User: The target is the winged helix-turn-helix DNA-binding protein from Anaerotignum lactatifermentans.

Target sequence: MIAVKENRQSLEQKIVELVSEYQALKIEQVEKYFGLPSETMAKAFRKLVKKGRISLDQEAGIIRAAKDIREDMKLIRSFWLVLDFLDDCDYHGAAHFPLMLEMYRSGSVYSVFYCMEGDELVICRSIQPLQQSICFQPIVLLEDQAQIEKMSELNAVFCTVEEHGEVAYFTYES

Starting minibinder: MKEKISKKEMEEVIKQGNRNFKDYALTQNPELKEVYLKLEKEYKAQGYSDDEATAEALRGVVHHFIEKELGV

Computed backbone of the complex, before any changes:
């Protein structure tokens, strides 16, 4: 996982670590993550590109760990949750199926799943066994809030993310 | 019924779920407790801070639980 409050690394080292963890992110997301002036970030990106440490795709607005990396747009969309929680986040990282990403925040593990439109049954089948004996409380990121009606059997926090990172949270009570 | 909630309300829901999971894992499931203690010890031996070792060990317990329950 990435330590959010690490102060022993340079800005360039932090950028490489962040982009390597997620393989690809939006340039906008990396800029918001560090909260530094745009010129400072652009200078760091140019240095890292010259060193071959990252690849910058200005047309797509994407920064990649390497030129041949195929970005995961679901993981990129999920990174807006990391940004929404950043002030109180201690650690975060990409995860393996069935999880999309994880955060450790104020003593709690946040487990994030991603549910594409049409995948509601698959995601329910991945989560429901985890909830049979205990209250396992996931966050499920949706493409459309209408999906919640198809997932009403889950005990989950549901969320949506708009194009520029605005997050909304929902529960469902039957 | 779908209900929009605030970020604070969401945080409290997640905190309560975490409390329940930790209690299950550390007091009621010997296998998950053994995984936690082993990982915490290993991360501390690698020079991780107490907080980082706790975070990584809890993450590892969640992964072990998922793998066991889903057969992966």
């Amino acid at each position: 996982m990435i330590a959010v409050k690490e102060n022993r690394q340079s800005l360039e080292q932090k950028i490489v670590e962040l982009v390597s963890e997620y393989q690809a992110l939006k340039i906008e997301q990396v800029e918001k993550y560090f909260g530094l002036p745009s010129e400072t970030m652009a200078k760091a990106f140019r240095k890292l590109v010259k060193k071959g440490r990252i690849s910058l795709d200005q047309e797509a607005g994407i920064i990649r760990a390497a030129k041949d990396i195929r970005e995961d747009m679901k993981l990129i969309r999920s990174f807006w949750l990391v940004l929404d929680f950043l002030d109180d986040c201690d650690y975060h990282g990409a995860a393996h199926f069935p999880l999309m990403l994880e955060m450790y925040r104020s003593g709690s593990v946040y487990s994030v799943f991603y549910c594409m439109e049409g995948d509601e049954l698959v995601i329910c089948r991945s989560i429901q066994p985890l909830q049979q004996s205990i209250c396992f409380q996931p966050i499920v990121l949706l493409e459309d809030q209408a999906q919640i009606e198809k997932m009403s059997e889950l005990n989950a926090v549901f969320c949506t993310v708009e194009e520029h990172g605005e997050v909304a949270y929902f529960t469902y009570e039957s | 019924m779908k209900e929009k909630i605030s970020k604070k309300e969401m945080e409290e829901v997640i905190k309560q779920g975490n409390r329940n999971f930790k209690d299950y894992a550390l007091t009621q499931n010997p296998e998950l407790k053994e995984v936690y203690l082993k990982l915490e010890k290993e991360y501390k031996a690698q020079g991780y801070s107490d907080d980082e070792a706790t975070a990584e060990a809890l993450r590892g317990v969640v992964h072990h639980f998922i793998e066991k329950e889903l057969g992966v």

All structures and outcomes here are computed predictions, with nothing measured in a lab.

The first step is E52L, in the binder's third helix. Glu52 rests against target Tyr91 and hydrogen-bonds to it through the backbone. What does leucine do?

Reply: Predicted affinity is about the same, so the starting design remains the parent. Leu52 keeps both interactions, which suggests that neither needs the acidic group.

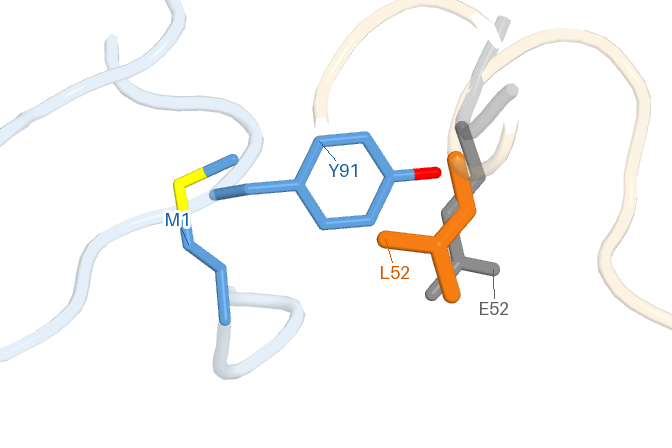
E52L is shown near target Met1 and Tyr91, with the old side chain gray, the new one orange and target residues blue. These views use one predicted model apiece and draw its polar contacts as dashes; a bond that most other predictions lack is treated as absent in the text.

User: What about E3G+K7T+I66V? The binder's Glu3 pairs its backbone with target Thr171, Lys7 touches target Asp84, Phe85 and Tyr169, and Ile66 meets target Pro98, Leu99 and Leu130.

Reply: This scores below the parent and is dropped. Gly3 keeps the backbone pairing, but Thr7 reaches only target Phe85, and Val66 loses target Leu99. The shorter side chains probably cover these nonpolar patches less well, though no single mutation can be blamed.

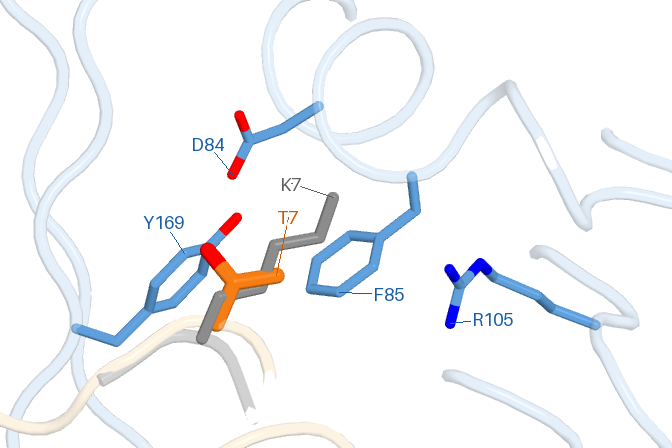
K7T is shown with target Asp84, Phe85, Arg105 and Tyr169.

User: And I66M alone, where the isoleucine lies on target Pro98, Leu99 and Leu130?

Reply: It scores level with the parent, which stays. Met66 reaches all three residues, so a flexible hydrophobic chain seems able to stand in for the branched one.

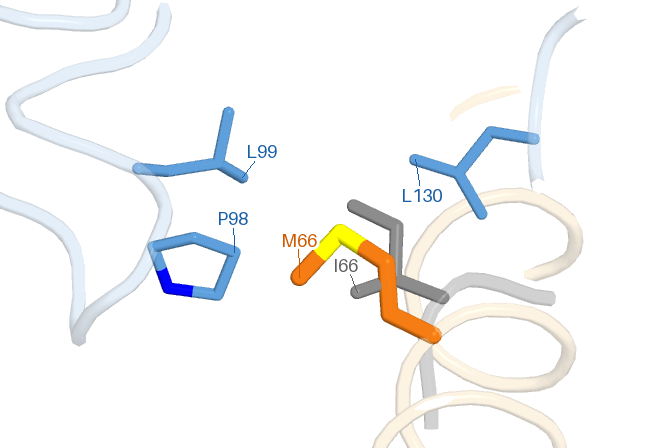
I66M is shown with target Pro98, Leu99 and Leu130.

User: I5K changes the loop after the binder's strand. Ile5 pairs its backbone with target Tyr169 and touches that residue, Phe170 and Thr171. How does it fare?

Reply: Predicted affinity hardly moves, and isoleucine stays. Lys5 loses target Phe170 but keeps the rest, perhaps because lysine's carbon stem supplies similar packing.

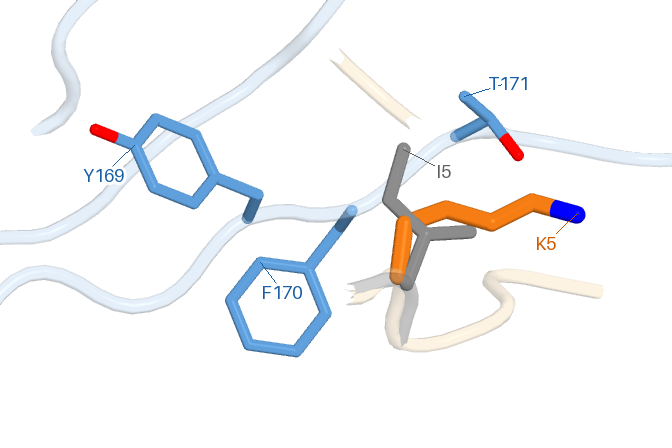
I5K is shown with target Tyr169, Phe170 and Thr171.

User: In the third helix, binder His63 hydrogen-bonds to target Glu102. What happens with H63D?

Reply: The variant scores about the same and is not kept. Asp63 puts a negative charge near target Glu102, the hydrogen bond goes, and binder Arg59 loses its salt bridge to that glutamate. These polar links may therefore contribute little overall.

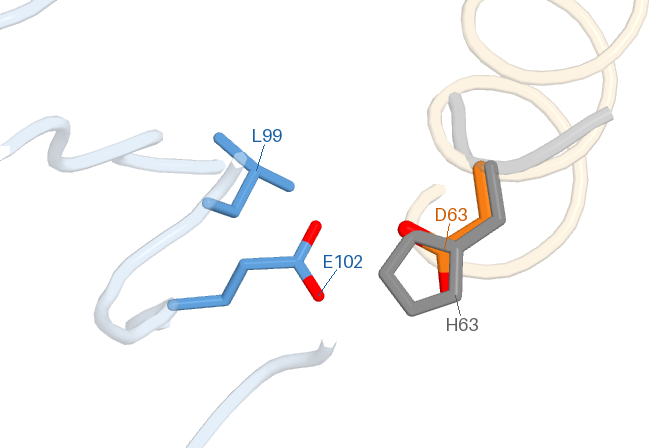
H63D is shown with target Leu99 and Glu102.

User: What about F21M, in the first helix, where the phenylalanine leans on target Ile134?

Reply: Predicted affinity is higher, and this becomes the parent. Met21 still touches Ile134. Along the same helix, binder Met10 gains target Tyr110 and Ile139, and binder Glu11 gains target Phe85, while some contacts elsewhere lapse. Trading a rigid ring for a flexible chain may let the helix settle better.

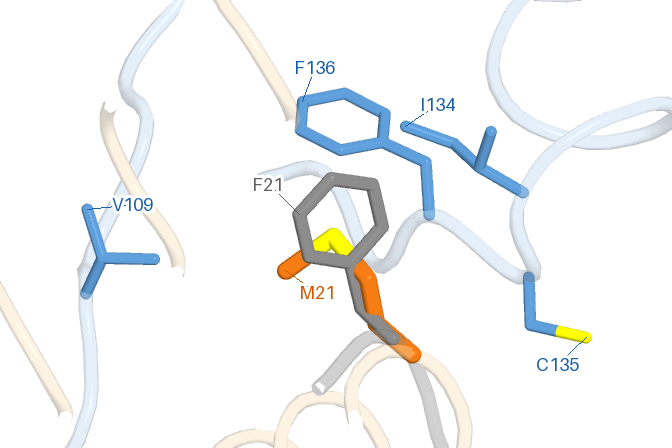
F21M is shown with target Val109, Ile134, Cys135 and Phe136.

User: How does I14M+V62F+H63Y compare? The binder's Ile14 sits on target Tyr110 and Ile139, Val62 touches target Phe136, and His63 bonds to target Glu102.

Reply: Predicted affinity is lower, so the F21M parent stands. Met14 adds target Gln137, Phe62 adds target Leu99 and Ile134, and Tyr63 keeps the hydrogen bond. However, binder Met10 loses target Ile139, and binder Glu11 loses target Phe85. Extra bulk might shift the helices, but the contacts give no clear explanation.

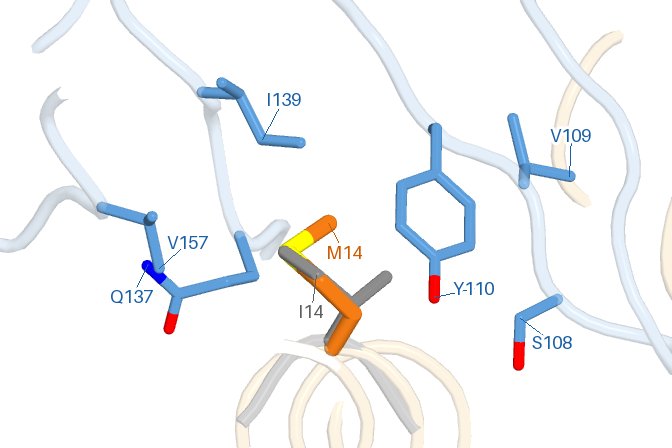
I14M is shown with target Tyr110, Gln137, Ile139 and Val157.

User: Binder Arg59 forms a salt bridge with target Glu102, hydrogen-bonds to target Tyr104 and touches the target's Met1. What does R59S do?

Reply: It scores above the parent and is carried forward with F21M. Ser59 hydrogen-bonds to both Glu102 and Tyr104. Nearby, binder Glu52 now reaches target Asp90, and binder Ala55 reaches target Ser108. A small hydroxyl side chain probably satisfies the same polar partners while letting the third helix lie closer.

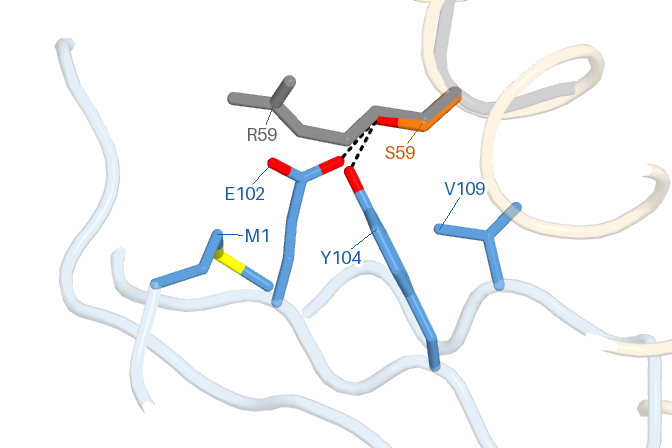
R59S is shown with target Met1, Glu102, Tyr104 and Val109.

User: On this parent, what about H63R? The histidine is still bonded to target Glu102.

Reply: There is no real change in predicted affinity, and histidine stays. Arg63 leaves Glu102 and bonds to the backbone of target His96. With aspartate also tolerated earlier, this position seems fairly indifferent to charge.

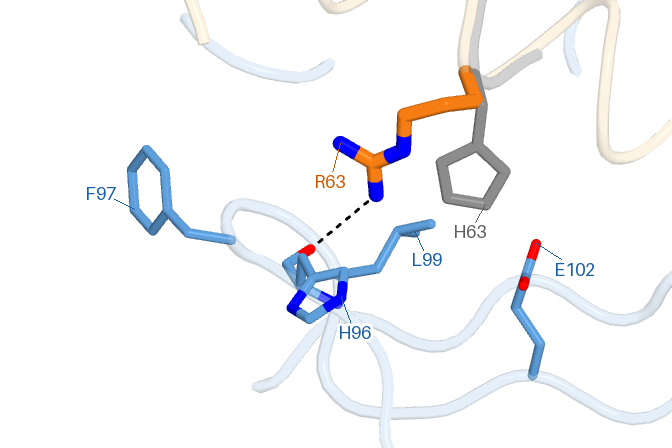
H63R is shown with target His96, Phe97, Leu99 and Glu102.

User: And K15D? This first-helix lysine only grazes target Ser108.

Reply: It scores on a par with the parent and is not adopted. Asp15 forms a salt bridge with target Arg105 and hydrogen bonds with target Ser108 and Tyr110, while binder Lys7 loses a salt bridge to target Asp87. That loss, or the cost of stripping water from charged groups, may cancel the gains.

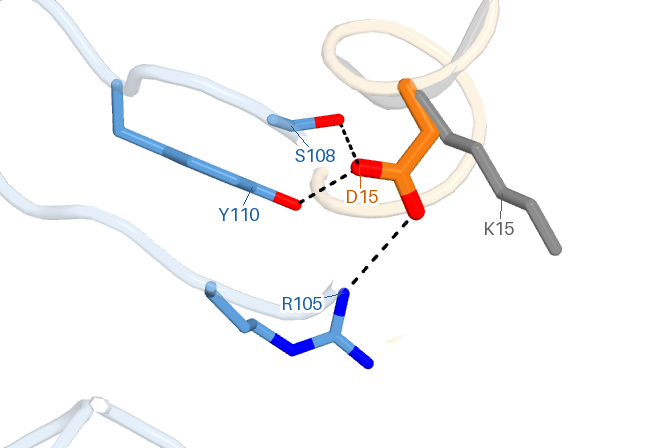
K15D is shown with target Arg105, Ser108 and Tyr110.

User: What comes of I14Q+I66S+L70S? The binder's Ile14 contacts target Tyr110 and Ile139, Ile66 covers target Pro98, Leu99 and Leu130, and Leu70 brushes target Pro98, Ser126 and Pro129.

Reply: Predicted affinity is far lower, and the parent is retained. Gln14 keeps its neighbors, but Ser66 only skims target Leu130, and Ser70 has no lasting contact. The likely cost is uncovering one hydrophobic patch while placing a polar amide on another, although the mutations' shares cannot be separated.

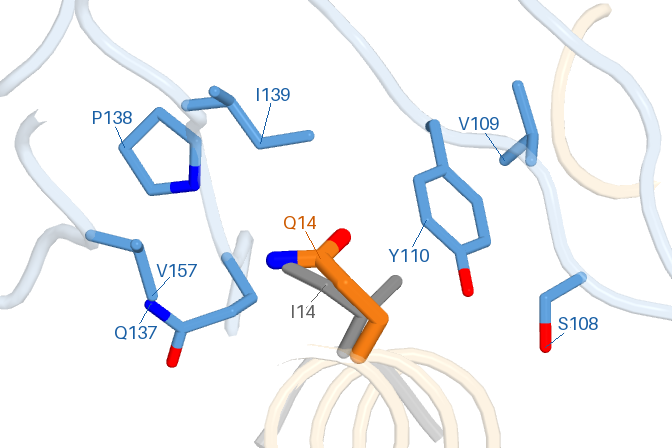
I14Q is shown with target Tyr110, Gln137, Ile139 and Val157.

User: Binder Tyr24, in the first helix, lies along target Ser133, Ile134 and Cys135, hydrogen-bonding to the Ser133 backbone. How does Y24F do?

Reply: The two designs score about alike, so tyrosine stays. Phe24 touches all three residues without the hydrogen bond, suggesting that the hydroxyl is dispensable.

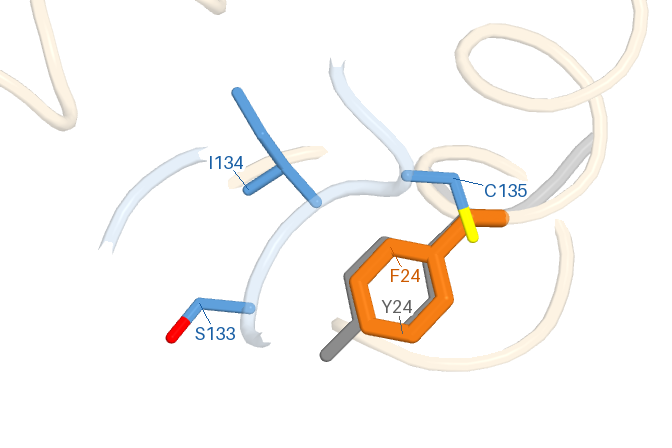
Y24F is shown with target Ser133, Ile134 and Cys135.

User: What about K2I+N20L+Y24W? The binder's Lys2 bonds to target Gln145 and touches target Ile148 and Phe170, Asn20 just reaches target Cys135, and Tyr24 spans target Ser133 to Cys135.

Reply: Predicted affinity is essentially unchanged, and none is kept. Ile2 trades the hydrogen bond for contact with target Glu149 and Tyr172, Leu20 remains peripheral, and Trp24 still bonds to the target's Ser133 backbone. These look like even exchanges, though opposing effects could be hidden.

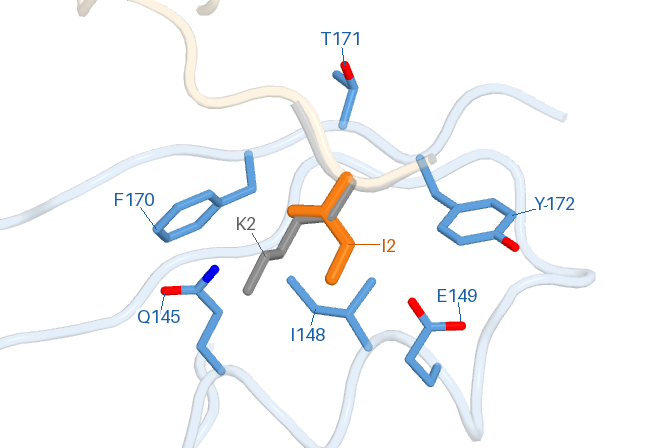
K2I is shown with target Gln145, Ile148, Glu149, Phe170 and Tyr172.

User: How does L32A+A55E+E56F fare? Leu32, in the binder's second helix, touches target Ile134. In its third, Ala55 meets target Tyr104, Gly107 and Ser108, and Glu56 rests on target Tyr104.

Reply: This step scores above the parent, and all three mutations carry forward. Glu55 hydrogen-bonds to the backbone of target Ser106 and Gly107, despite the like charge of target Asp90 nearby. Phe56 lies against target Tyr91 and Tyr104, while Ala32 nearly loses Ile134. The backbone bonds and aromatic packing plausibly explain the gain, but no variant isolates either.

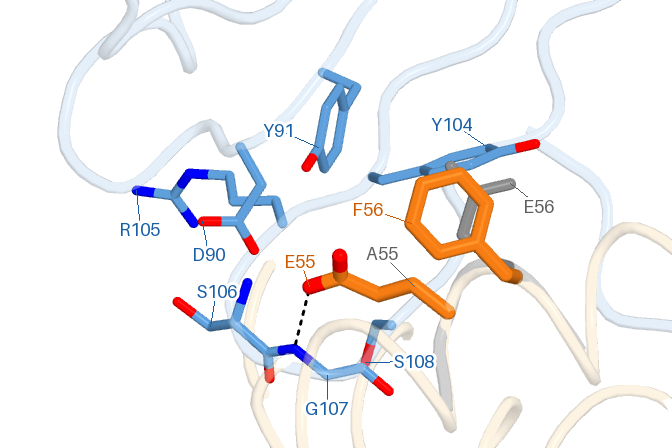
A55E and E56F are shown with target Asp90, Tyr91, Tyr104, Ser106 and Gly107.

User: And E3I+N20L+F65I? The binder's Glu3 pairs with the backbone of target Thr171, Asn20 lightly touches target Cys135, and Phe65 sits on target Ser133 and Ile134.

Reply: Predicted affinity holds steady, leaving the parent in place. Ile3 keeps the pairing and adds target Glu173, Leu20 stays marginal, and Ile65 adds target Leu130. Backbone pairing probably matters more than the side chain at binder position 3, and position 65 seems not to need a ring.

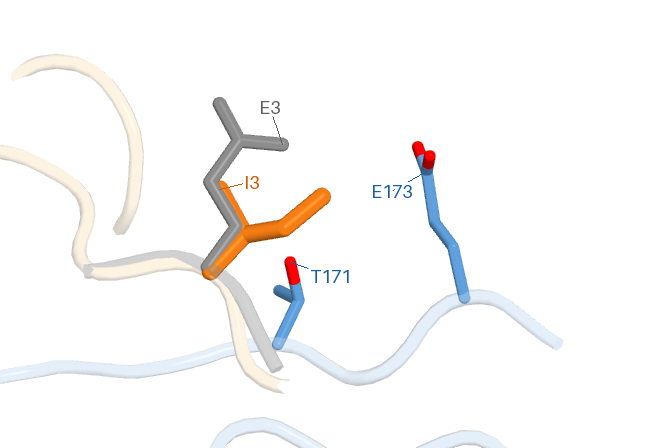
E3I is shown with target Thr171 and Glu173.

User: Binder Glu69, late in the third helix, lies against target Pro129 and Leu130. What does E69V do?

Reply: It scores much like the parent, so glutamate stays. Val69 touches the same pair, implying that the contact relies on side-chain carbons more than on charge.

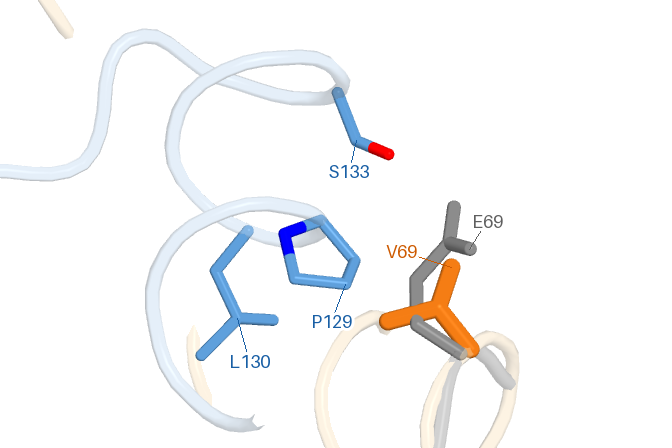
E69V is shown with target Pro129, Leu130 and Ser133.

User: Which design is best overall?

Reply: The one carrying F21M+L32A+A55E+E56F+R59S. Its predicted affinity is far higher than the starting design's, and its interface is modelled with confidence.

Final sequence: MKEKISKKEMEEVIKQGNRNMKDYALTQNPEAKEVYLKLEKEYKAQGYSDDEATEFALSGVVHHFIEKELGV

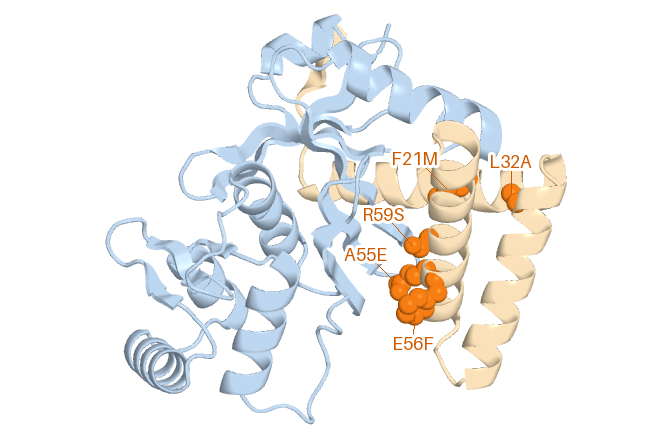
The final complex is shown with the target pale blue, the binder pale orange and side chains that differ from the start as orange spheres.

User: What does this target want from a binder?

Reply: The predictions favor a short strand and two helical faces. Binder residues 1, 3 and 5 pair through their backbones with target Glu173, Thr171 and Tyr169, with some freedom in the side chains at 3 and 5. On the binder's first helix, hydrophobic Met10 and Ile14 cover target Tyr110, Ile139 and Val157. Beside target Ile134, methionine is favored over phenylalanine at binder position 21, and several aromatics fit at 24.

On the binder's third helix, the predictions favor a small polar Ser59 facing target Glu102 and Tyr104. Glu55 against the target's loop backbone and Phe56 against its tyrosines are favored as a set with Ala32. Position 66 appears to need a hydrophobic chain the size of isoleucine or methionine over target Pro98, Leu99 and Leu130.

The combinations to avoid are those with lower predicted affinity: shortening binder positions 3, 7 and 66, enlarging 62 and 63 alongside I14M, and above all making 14, 66 and 70 polar. Extra polar bonds at 15, or a different charge at 52, 63 or 69, bring no predicted gain.